User: The target is a DUF4325 domain-containing protein from a Chloroflexota bacterium, possibly just one domain of it: MDIALQAEPLYKDGSRSAGAQFAARLMAYLSESPDNRVVIDFSGVRTLGTGFADEAFGRLFLRLGAATFLSQLTFSNATRTVAASIDRAITMRVDSGASPEQFNNKVDS

The starting binder is a nanobody, numbered sequentially along its chain: QVQLQESGGGLVQAGGSLRLSCAASGRTNNILKMGWFRQAPGKEREFVAAISLVTGDPYDADSVKGRFAISRDNAKNTVYLQMNSLKPEDTAVYYCAAVVVVVRGGRQVLVDYWGQGTQVTVSS

Folding the sequences together gives this model.
């Protein structure tokens, strides 16, 4: 399944609720089979709202788990800014449980 | 349950280049980020570069910006550090590190894993 995010109605809406609906669609498809793959193309996407990114990707990561998410979902053509938003949404959701150590906390000096 | 193995270190003259590799083995389907730190004798370990295994977004420290480049393979279990224009002050043990998602008590948490390090020595 290939998704051009710029043209996606839920992305154009951009609300937190739209992000949750987008995640539910992905969850349904990705949970049907370990062979299902989704490629999300970020061509033309300049910004990714914090609430949308949290619901679409951060919470989706928690529900799918790392193995499913990382093997079945691919992001392409994301700018550095958009990639950072995706990475931050995932990290913030995993850290909210209990985070004993973090990679970045060992970079002070 | 991730093991990290560095390779590619050695002795090189100033101005030279080296490429470090770090191979992850064991449970490699839950790594969010991999990167490199270094430690010179008598100094604190410092961040060098990292790359997201989710998005492929790379990031490097100001001290190596423009000289070092991190990249990953397609399988997302090996990262590389290309080191160019090496200086004597780059002399250090270089450690591979990974940020891994593990389940503890029914919760997903982030845990850091470290390699044993590889020596890089830059002679003047």
């Amino acid at each position: 399944m290939d998704i051009a995010l710029q043209a996606e109605p839920l992305y154009k809406d951009g609300s937190r609720s739209a992000g949750a609906q987008f995640a539910a669609r992905l969850m349904a498809y990705l949970s049907e089979s370990p062979d299902n793959r989704v490629v999300i193309d970020f061509s033309g996407v300049r910004t990714l709202g914090t609430g949308f990114a949290d619901e679409a990707f951060g919470r989706l990561f928690l529900r799918l788990g790392a193995a499913t998410f990382l093997s079945q979902l691919t992001f392409s053509n994301a700018t550095r800014t958009v990639a950072a938003s995706i990475d931050r949404a995932i990290t913030m959701r995993v850290d909210s449980g209990a985070s004993p150590e973090q990679f970045n906390n060992k970079v002070d000096s | 349950q991730v093991q990290l193995q560095e390779s590619g270190g050695g002795l090189v003259q100033a101005g030279g280049s080296l490429r470090l590799s770090c191979a992850a083995s064991g449970r490699t389907n839950n790594i969010l980020k991999m990167g490199w730190f270094r430690q010179a004798p008598g100094k604190e370990r410092e961040f060098v570069a990292a790359i997201s295994l989710v998005t492929g977004d790379p990031y490097d420290a100001d001290s190596v910006k423009g000289r070092f480049a991190i990249s990953r393979d397609n399988a997302k279990n090996t990262v590389y550090l290309q080191m160019n224009s090496l200086k004597p002050e780059d002399t250090a043990v270089y450690y591979c590190a990974a940020v891994v998602v593990v389940v503890r008590g029914g919760r997903q948490v982030l845990v850091d894993y470290w390699g044993q390090g590889t020596q890089v020595t830059v002679s003047s």

Where do they meet?

Expert: At a largely helical site. It includes the target's hydrophobic F61, L70 and I90, its charged R80 and D87, and a loop carrying V94, D95 and F103. All structures and binding effects here are computed predictions, not experimental measurements. Each step mutates the baseline, meaning the best binder so far.

User: How would you describe the impact of K33->N, A98->S and L110->F on binding?

Expert: Strongly negative, the model predicts. In the baseline, binder K33 rests against target F103, A98 grazes that ring, and L110 meets target V94. The variant cannot be placed reliably, so its contacts are unknown and no single mutation can be blamed.

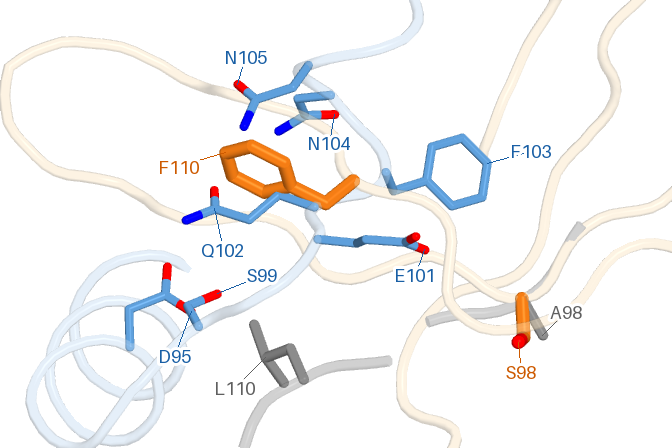
L110->F and A98->S overlaid on the baseline pose near target D95 and F103, with old side chains gray, new ones orange and target residues blue. Only one of the repeated predictions is pictured each time, with dashes for its possible hydrogen bonds; the description keeps to bonds found in a majority of the models.

User: True or false: S52->N, D57->S and R104->K strengthen binding.

Expert: False; predicted binding gets weaker. Binder N52 keeps the hydrogen bond to target D87, but S57 gives up the salt bridge to target R80. Binder T55 also loses D87, which pairs with binder K33 instead. Position 104 has no lasting contact either way. The lost CDR2 bonds probably outweigh the new pairing.

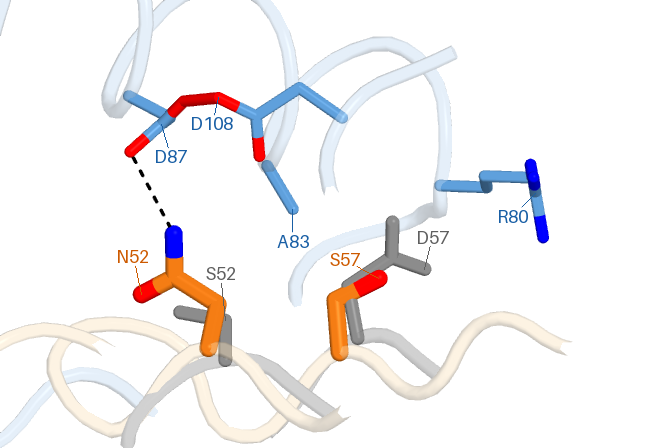
D57->S and S52->N with target R80, A83 and D87.

User: Will N29->D, G35->A and R107->V let the binder engage the target more strongly?

Expert: No, far less strongly in the prediction. Binder position 29 loosens its hold on target A67, position 35 loses its faint touch on target F103, and position 107 stays unengaged. Binder A50 and A97 lose F103 too, suggesting that even an added methyl at 35 may crowd the ring out.

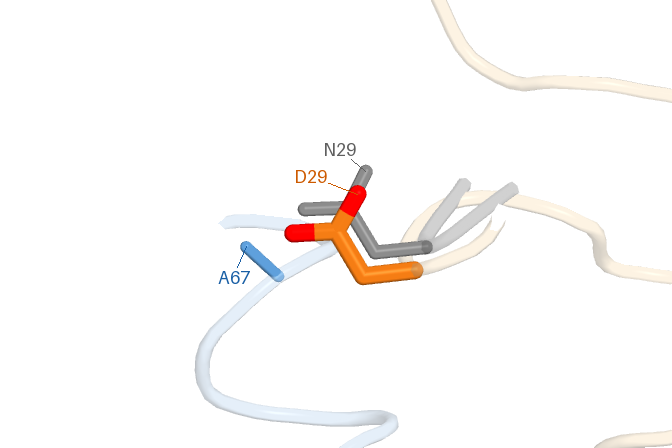
N29->D beside target A67.

User: Good or bad for binding: L32->E?

Expert: Very bad, by prediction. Binder L32 in CDR1 lies against target F61, and with glutamate there is no dependable pose. The likely reason is the cost of burying a charge against a hydrophobic patch.

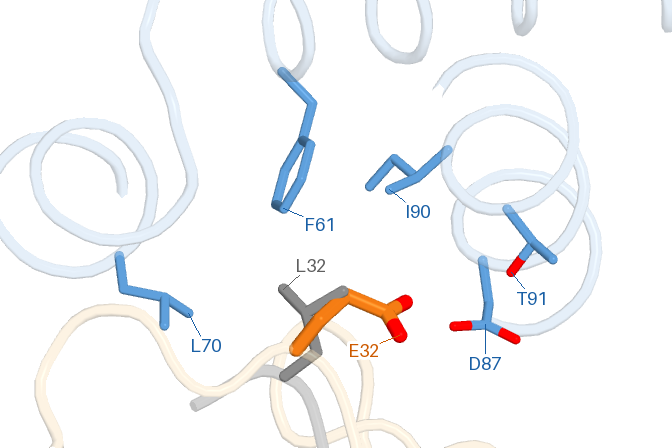
L32->E with target F61, L70 and I90.

User: What impact do I31->V, G35->L and S52->D have?

Expert: A severely negative one, most likely. Originally, binder I31 brushes target L70, G35 brushes target F103, and S52 hydrogen bonds to target D87. The variant's placement is too uncertain to read. Leucine could obstruct F103, and aspartate could repel D87.

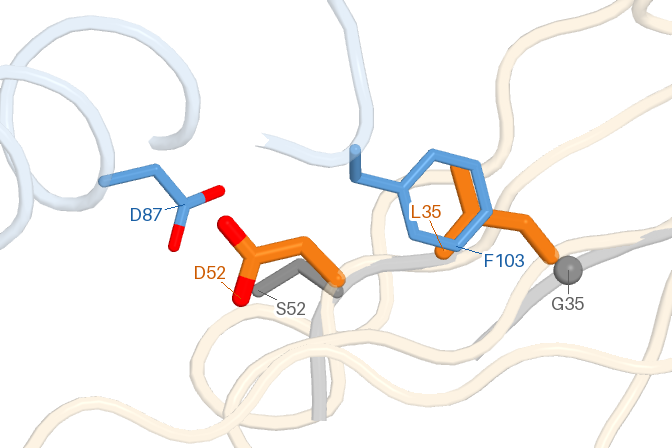
G35->L and S52->D overlaid on the baseline pose, with target D87 and F103.

User: True or false: N30->I, T55->R and D112->N improve binding.

Expert: False; it is expected to be much weaker. Binder N30 only skims target A66 and L70, but T55 nestles against target A83, I86 and D87, hydrogen bonding to the last. Binder D112 meets target Q102 and bonds to the F103 backbone. No trustworthy pose emerges; arginine may be too long for the threonine's niche.

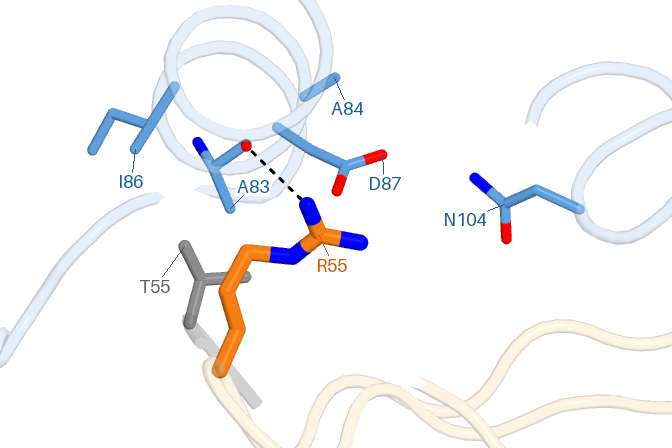
T55->R with target A83, I86 and D87.

User: Will N29->G, A50->I and A97->L give a stronger hold?

Expert: No, a far weaker one is predicted. Binder A50 and A97 both touch target F103, while their larger replacements do not, and binder K33 loses it too. G29 only grazes target A67, though binder N30 gains target A66. The combined bulk seems to fill space the ring needs.

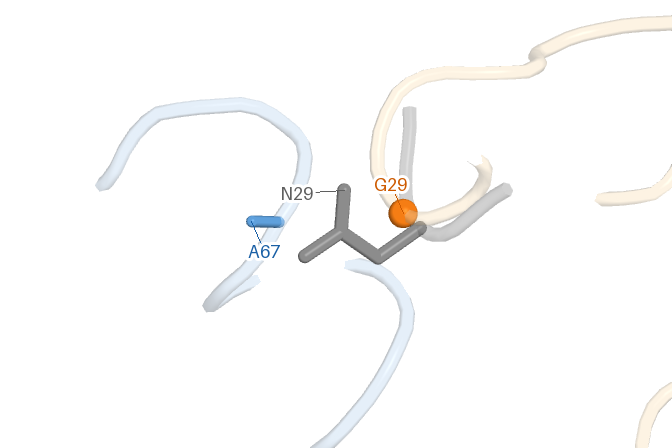
N29->G next to target A67.

User: Good or bad: A97->F, A98->T and V99->P?

Expert: Very bad, the model suggests. All these CDR3 positions lose contact with target F103, as do binder K33 and A50. Phenylalanine may occupy the ring's place, while proline may distort the strand beside it.

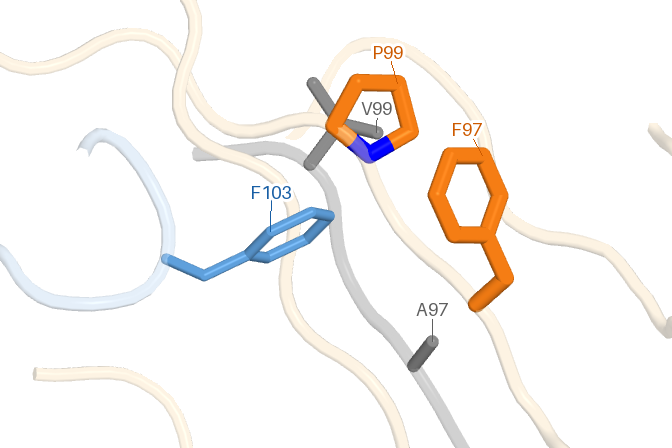
A97->F and V99->P with target F103.

User: How would you describe the impact of S52->A, V54->L and D112->E?

Expert: Negative, most likely. Binder A52 cannot hydrogen bond to target D87, and binder T55 loses target D87 and I86. L54 keeps target L70 and F75 but trades I90 for F69. E112 leaves target Q102 and F103 for P100. New contacts, including a salt bridge from binder K33 to D87, apparently fail to compensate.

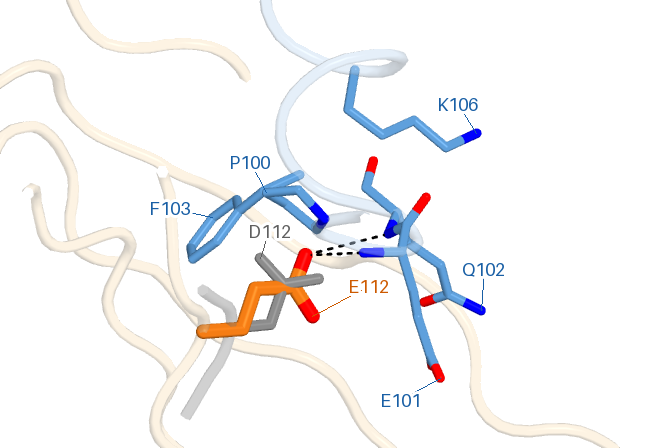
D112->E with target P100, Q102 and F103.

User: True or false: T55->Y, P58->L and V101->M strengthen binding.

Expert: False; computed binding gets much weaker. The mutations alter the binder's T55 contact with target D87, the P58 site whose backbone bonds to target R80, and the V101 contact with target F61, A66 and V94. The new pose is unreliable. Another large residue at 55 fits the idea of limited room, without proving it.

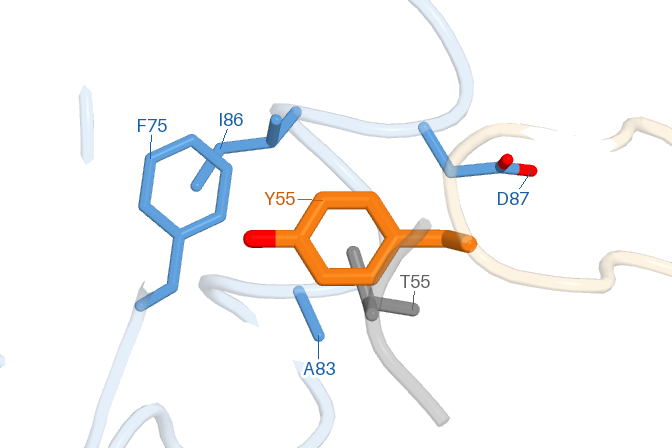
T55->Y with target F75, A83, I86 and D87.

User: Will L110->F alone let the binder engage more strongly?

Expert: No, about as strongly in the model. The ring keeps target V94 and adds T91, while binder Q108 gains contact with target L62, all without a clear benefit. The first step's drop therefore probably involves K33->N or A98->S.

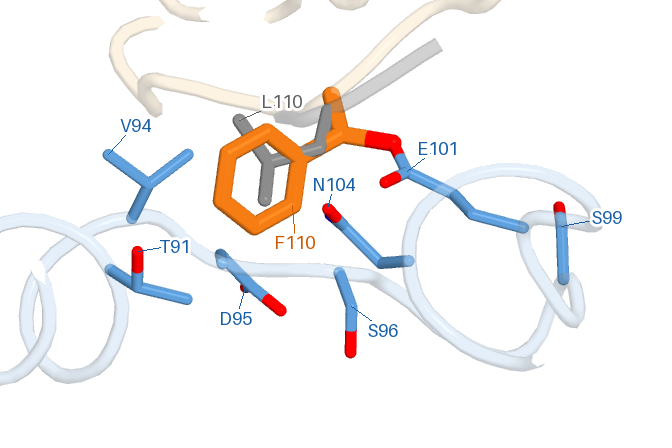
L110->F with target T91, V94 and D95.

User: Good or bad for binding: A50->V, P58->Q and R104->Y?

Expert: Neither, as predicted binding hardly moves. Binder V50 retains target F103 and adds V107, so modest growth is tolerated here. Q58 preserves the bond to target R80, which uses the binder's backbone, and position 104 remains unengaged. The baseline stays.

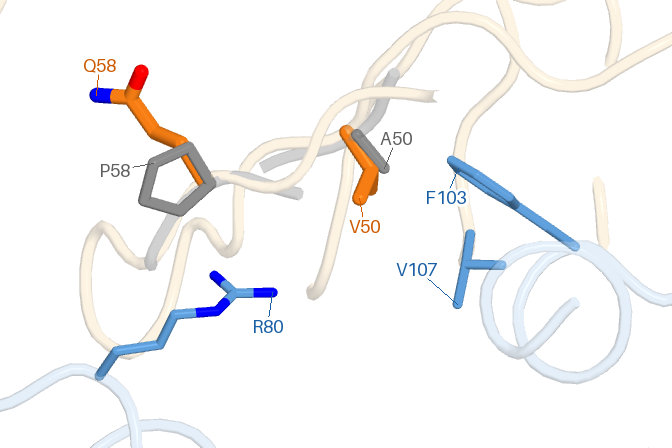
A50->V and P58->Q with target R80, F103 and V107.

User: What is the impact of N29->D, P58->T and V99->R?

Expert: Positive, most likely, and this becomes the baseline. Binder D29 keeps target A67, and T58 keeps the backbone bond to target R80. R99 still lies against target F103 and adds a hydrogen bond to its backbone, as arginine's long stem and polar tip allow.

Elsewhere, binder Y59 gains a hydrogen bond to target D87, binder Q108 settles against target L62, and binder D57 no longer sits close to the like-charged D87. The credit belongs to the combination. It also suggests that N29->D alone does not explain the third step's drop.

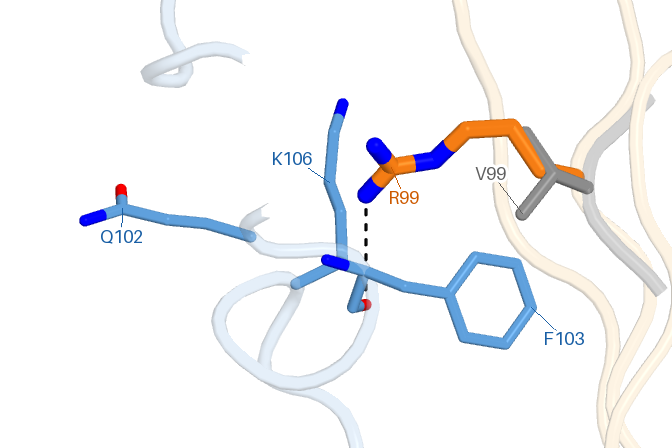
V99->R with target Q102, F103 and K106.

User: True or false: L32->F strengthens binding.

Expert: False; modelled binding gets weaker. Binder L32 touches target F61 and L70 in this baseline, whereas phenylalanine meets I90 instead. Shape appears to matter here as well as hydrophobicity.

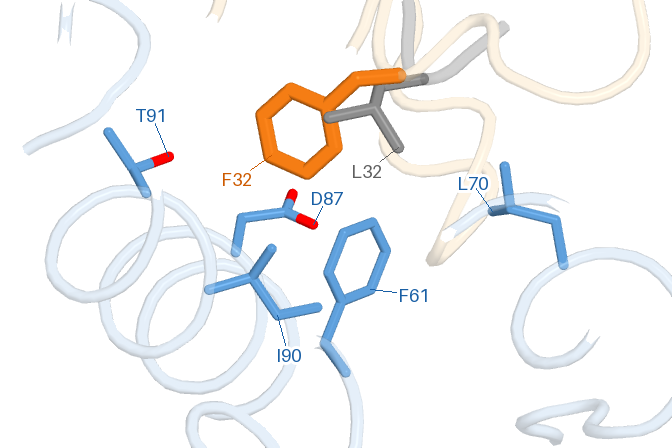
L32->F with target F61, L70 and I90.

User: Will L110->F let the current baseline engage more strongly?

Expert: Yes, more strongly in the prediction, and it is carried forward. Where leucine touches only target V94, binder F110 spans target T91, V94 and S96, and its backbone hydrogen bonds to that of target D95. The same mutation is neutral on the starting binder, so its benefit seems to depend on the changes adopted since.

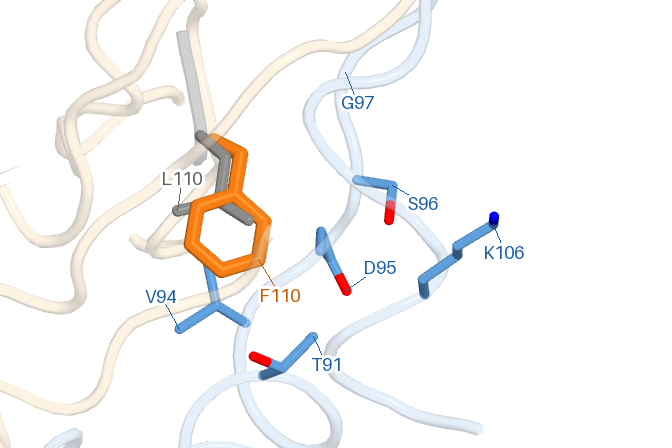
L110->F with target T91, V94, D95 and S96.

User: Good or bad: L32->D, R107->K and D112->N?

Expert: Very bad, by prediction. Binder D32 loses target F61, and K107 fails to keep the salt bridge that R107 now makes with target D95. N112 gains contact with target F103 and a bond to the E101 backbone, but this and other new contacts appear insufficient. The acid at 32 is a likely contributor, given L32->E.

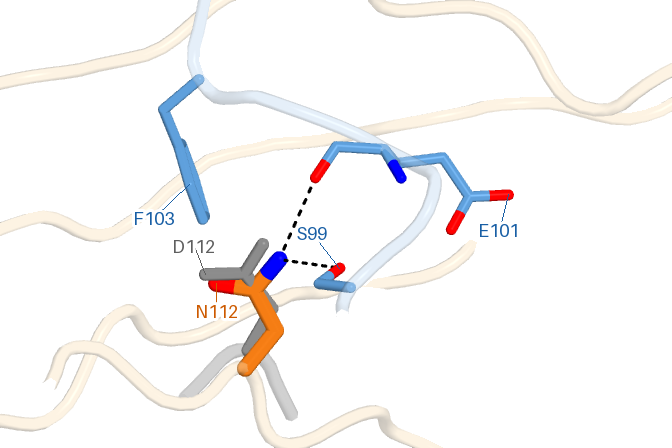
D112->N with target S99, E101 and F103.

User: How would you describe the impact of G35->R, L53->E and V109->P?

Expert: Strongly negative, most likely. Binder positions 35 and 97 lose target F103, and P109 loses the valine's contact with target D95. Position 53 only skims target L70, before and after. Arginine may block the ring's space, and proline may bend CDR3 away from D95.

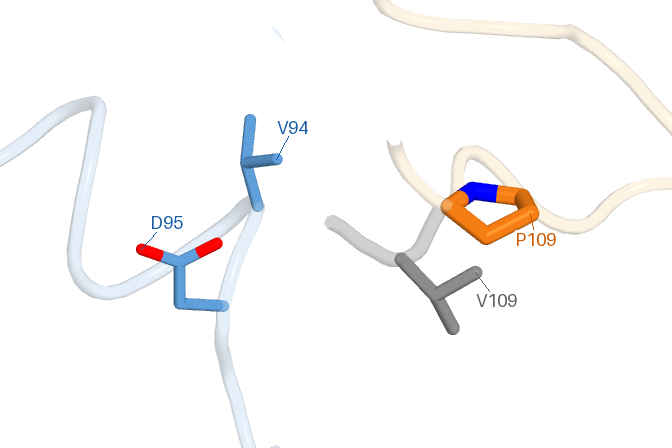
V109->P with target V94 and D95.

User: Which design comes out best?

Expert: The one carrying N29->D, P58->T, V99->R and L110->F, which has a confidently modelled interface and is predicted to bind better than the start: QVQLQESGGGLVQAGGSLRLSCAASGRTDNILKMGWFRQAPGKEREFVAAISLVTGDTYDADSVKGRFAISRDNAKNTVYLQMNSLKPEDTAVYYCAARVVVVRGGRQVFVDYWGQGTQVTVSS

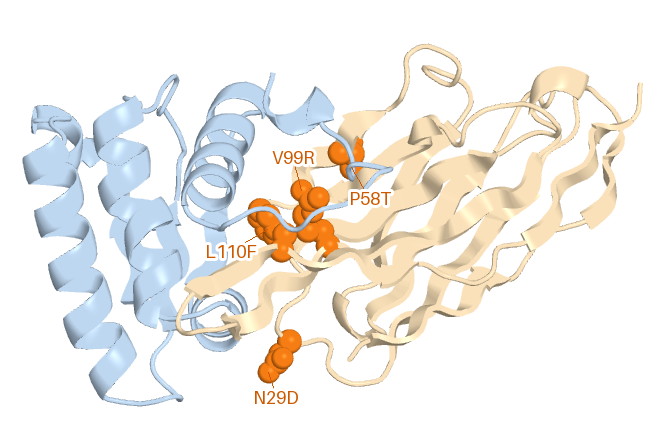
The final complex, with the target pale blue, the binder pale orange and side chains that differ from the start as orange spheres.

User: What does this target want from a binder?

Expert: The predictions favor room for target F103, cradled by binder K33, F37, A50, A97 and R99. That appears to call for glycine at 35, a small residue at 97, and alanine or valine at 50.

On the target's hydrophobic patch, they favor aliphatic side chains: binder L32 and V101 against F61, and binder V54 against L70, F75 and I90. Target D87 suits hydrogen bond donors at binder S52, T55 and Y59, while target R80 suits an acid at 57. Position 58 bonds through its backbone and tolerates several side chains. Along the target's V94 to S96 stretch, the favored CDR3 has R107 for the D95 salt bridge, V109 alongside, and an aromatic ring at 110, which helps only in the improved background.

The clearest things to avoid are an acid or phenylalanine at binder position 32. The predictions also disfavor bulk at 35, 55 or 97, proline at 99 or 109, and loss of the CDR2 bonds to target D87 and R80, though that evidence comes from mutations made in groups.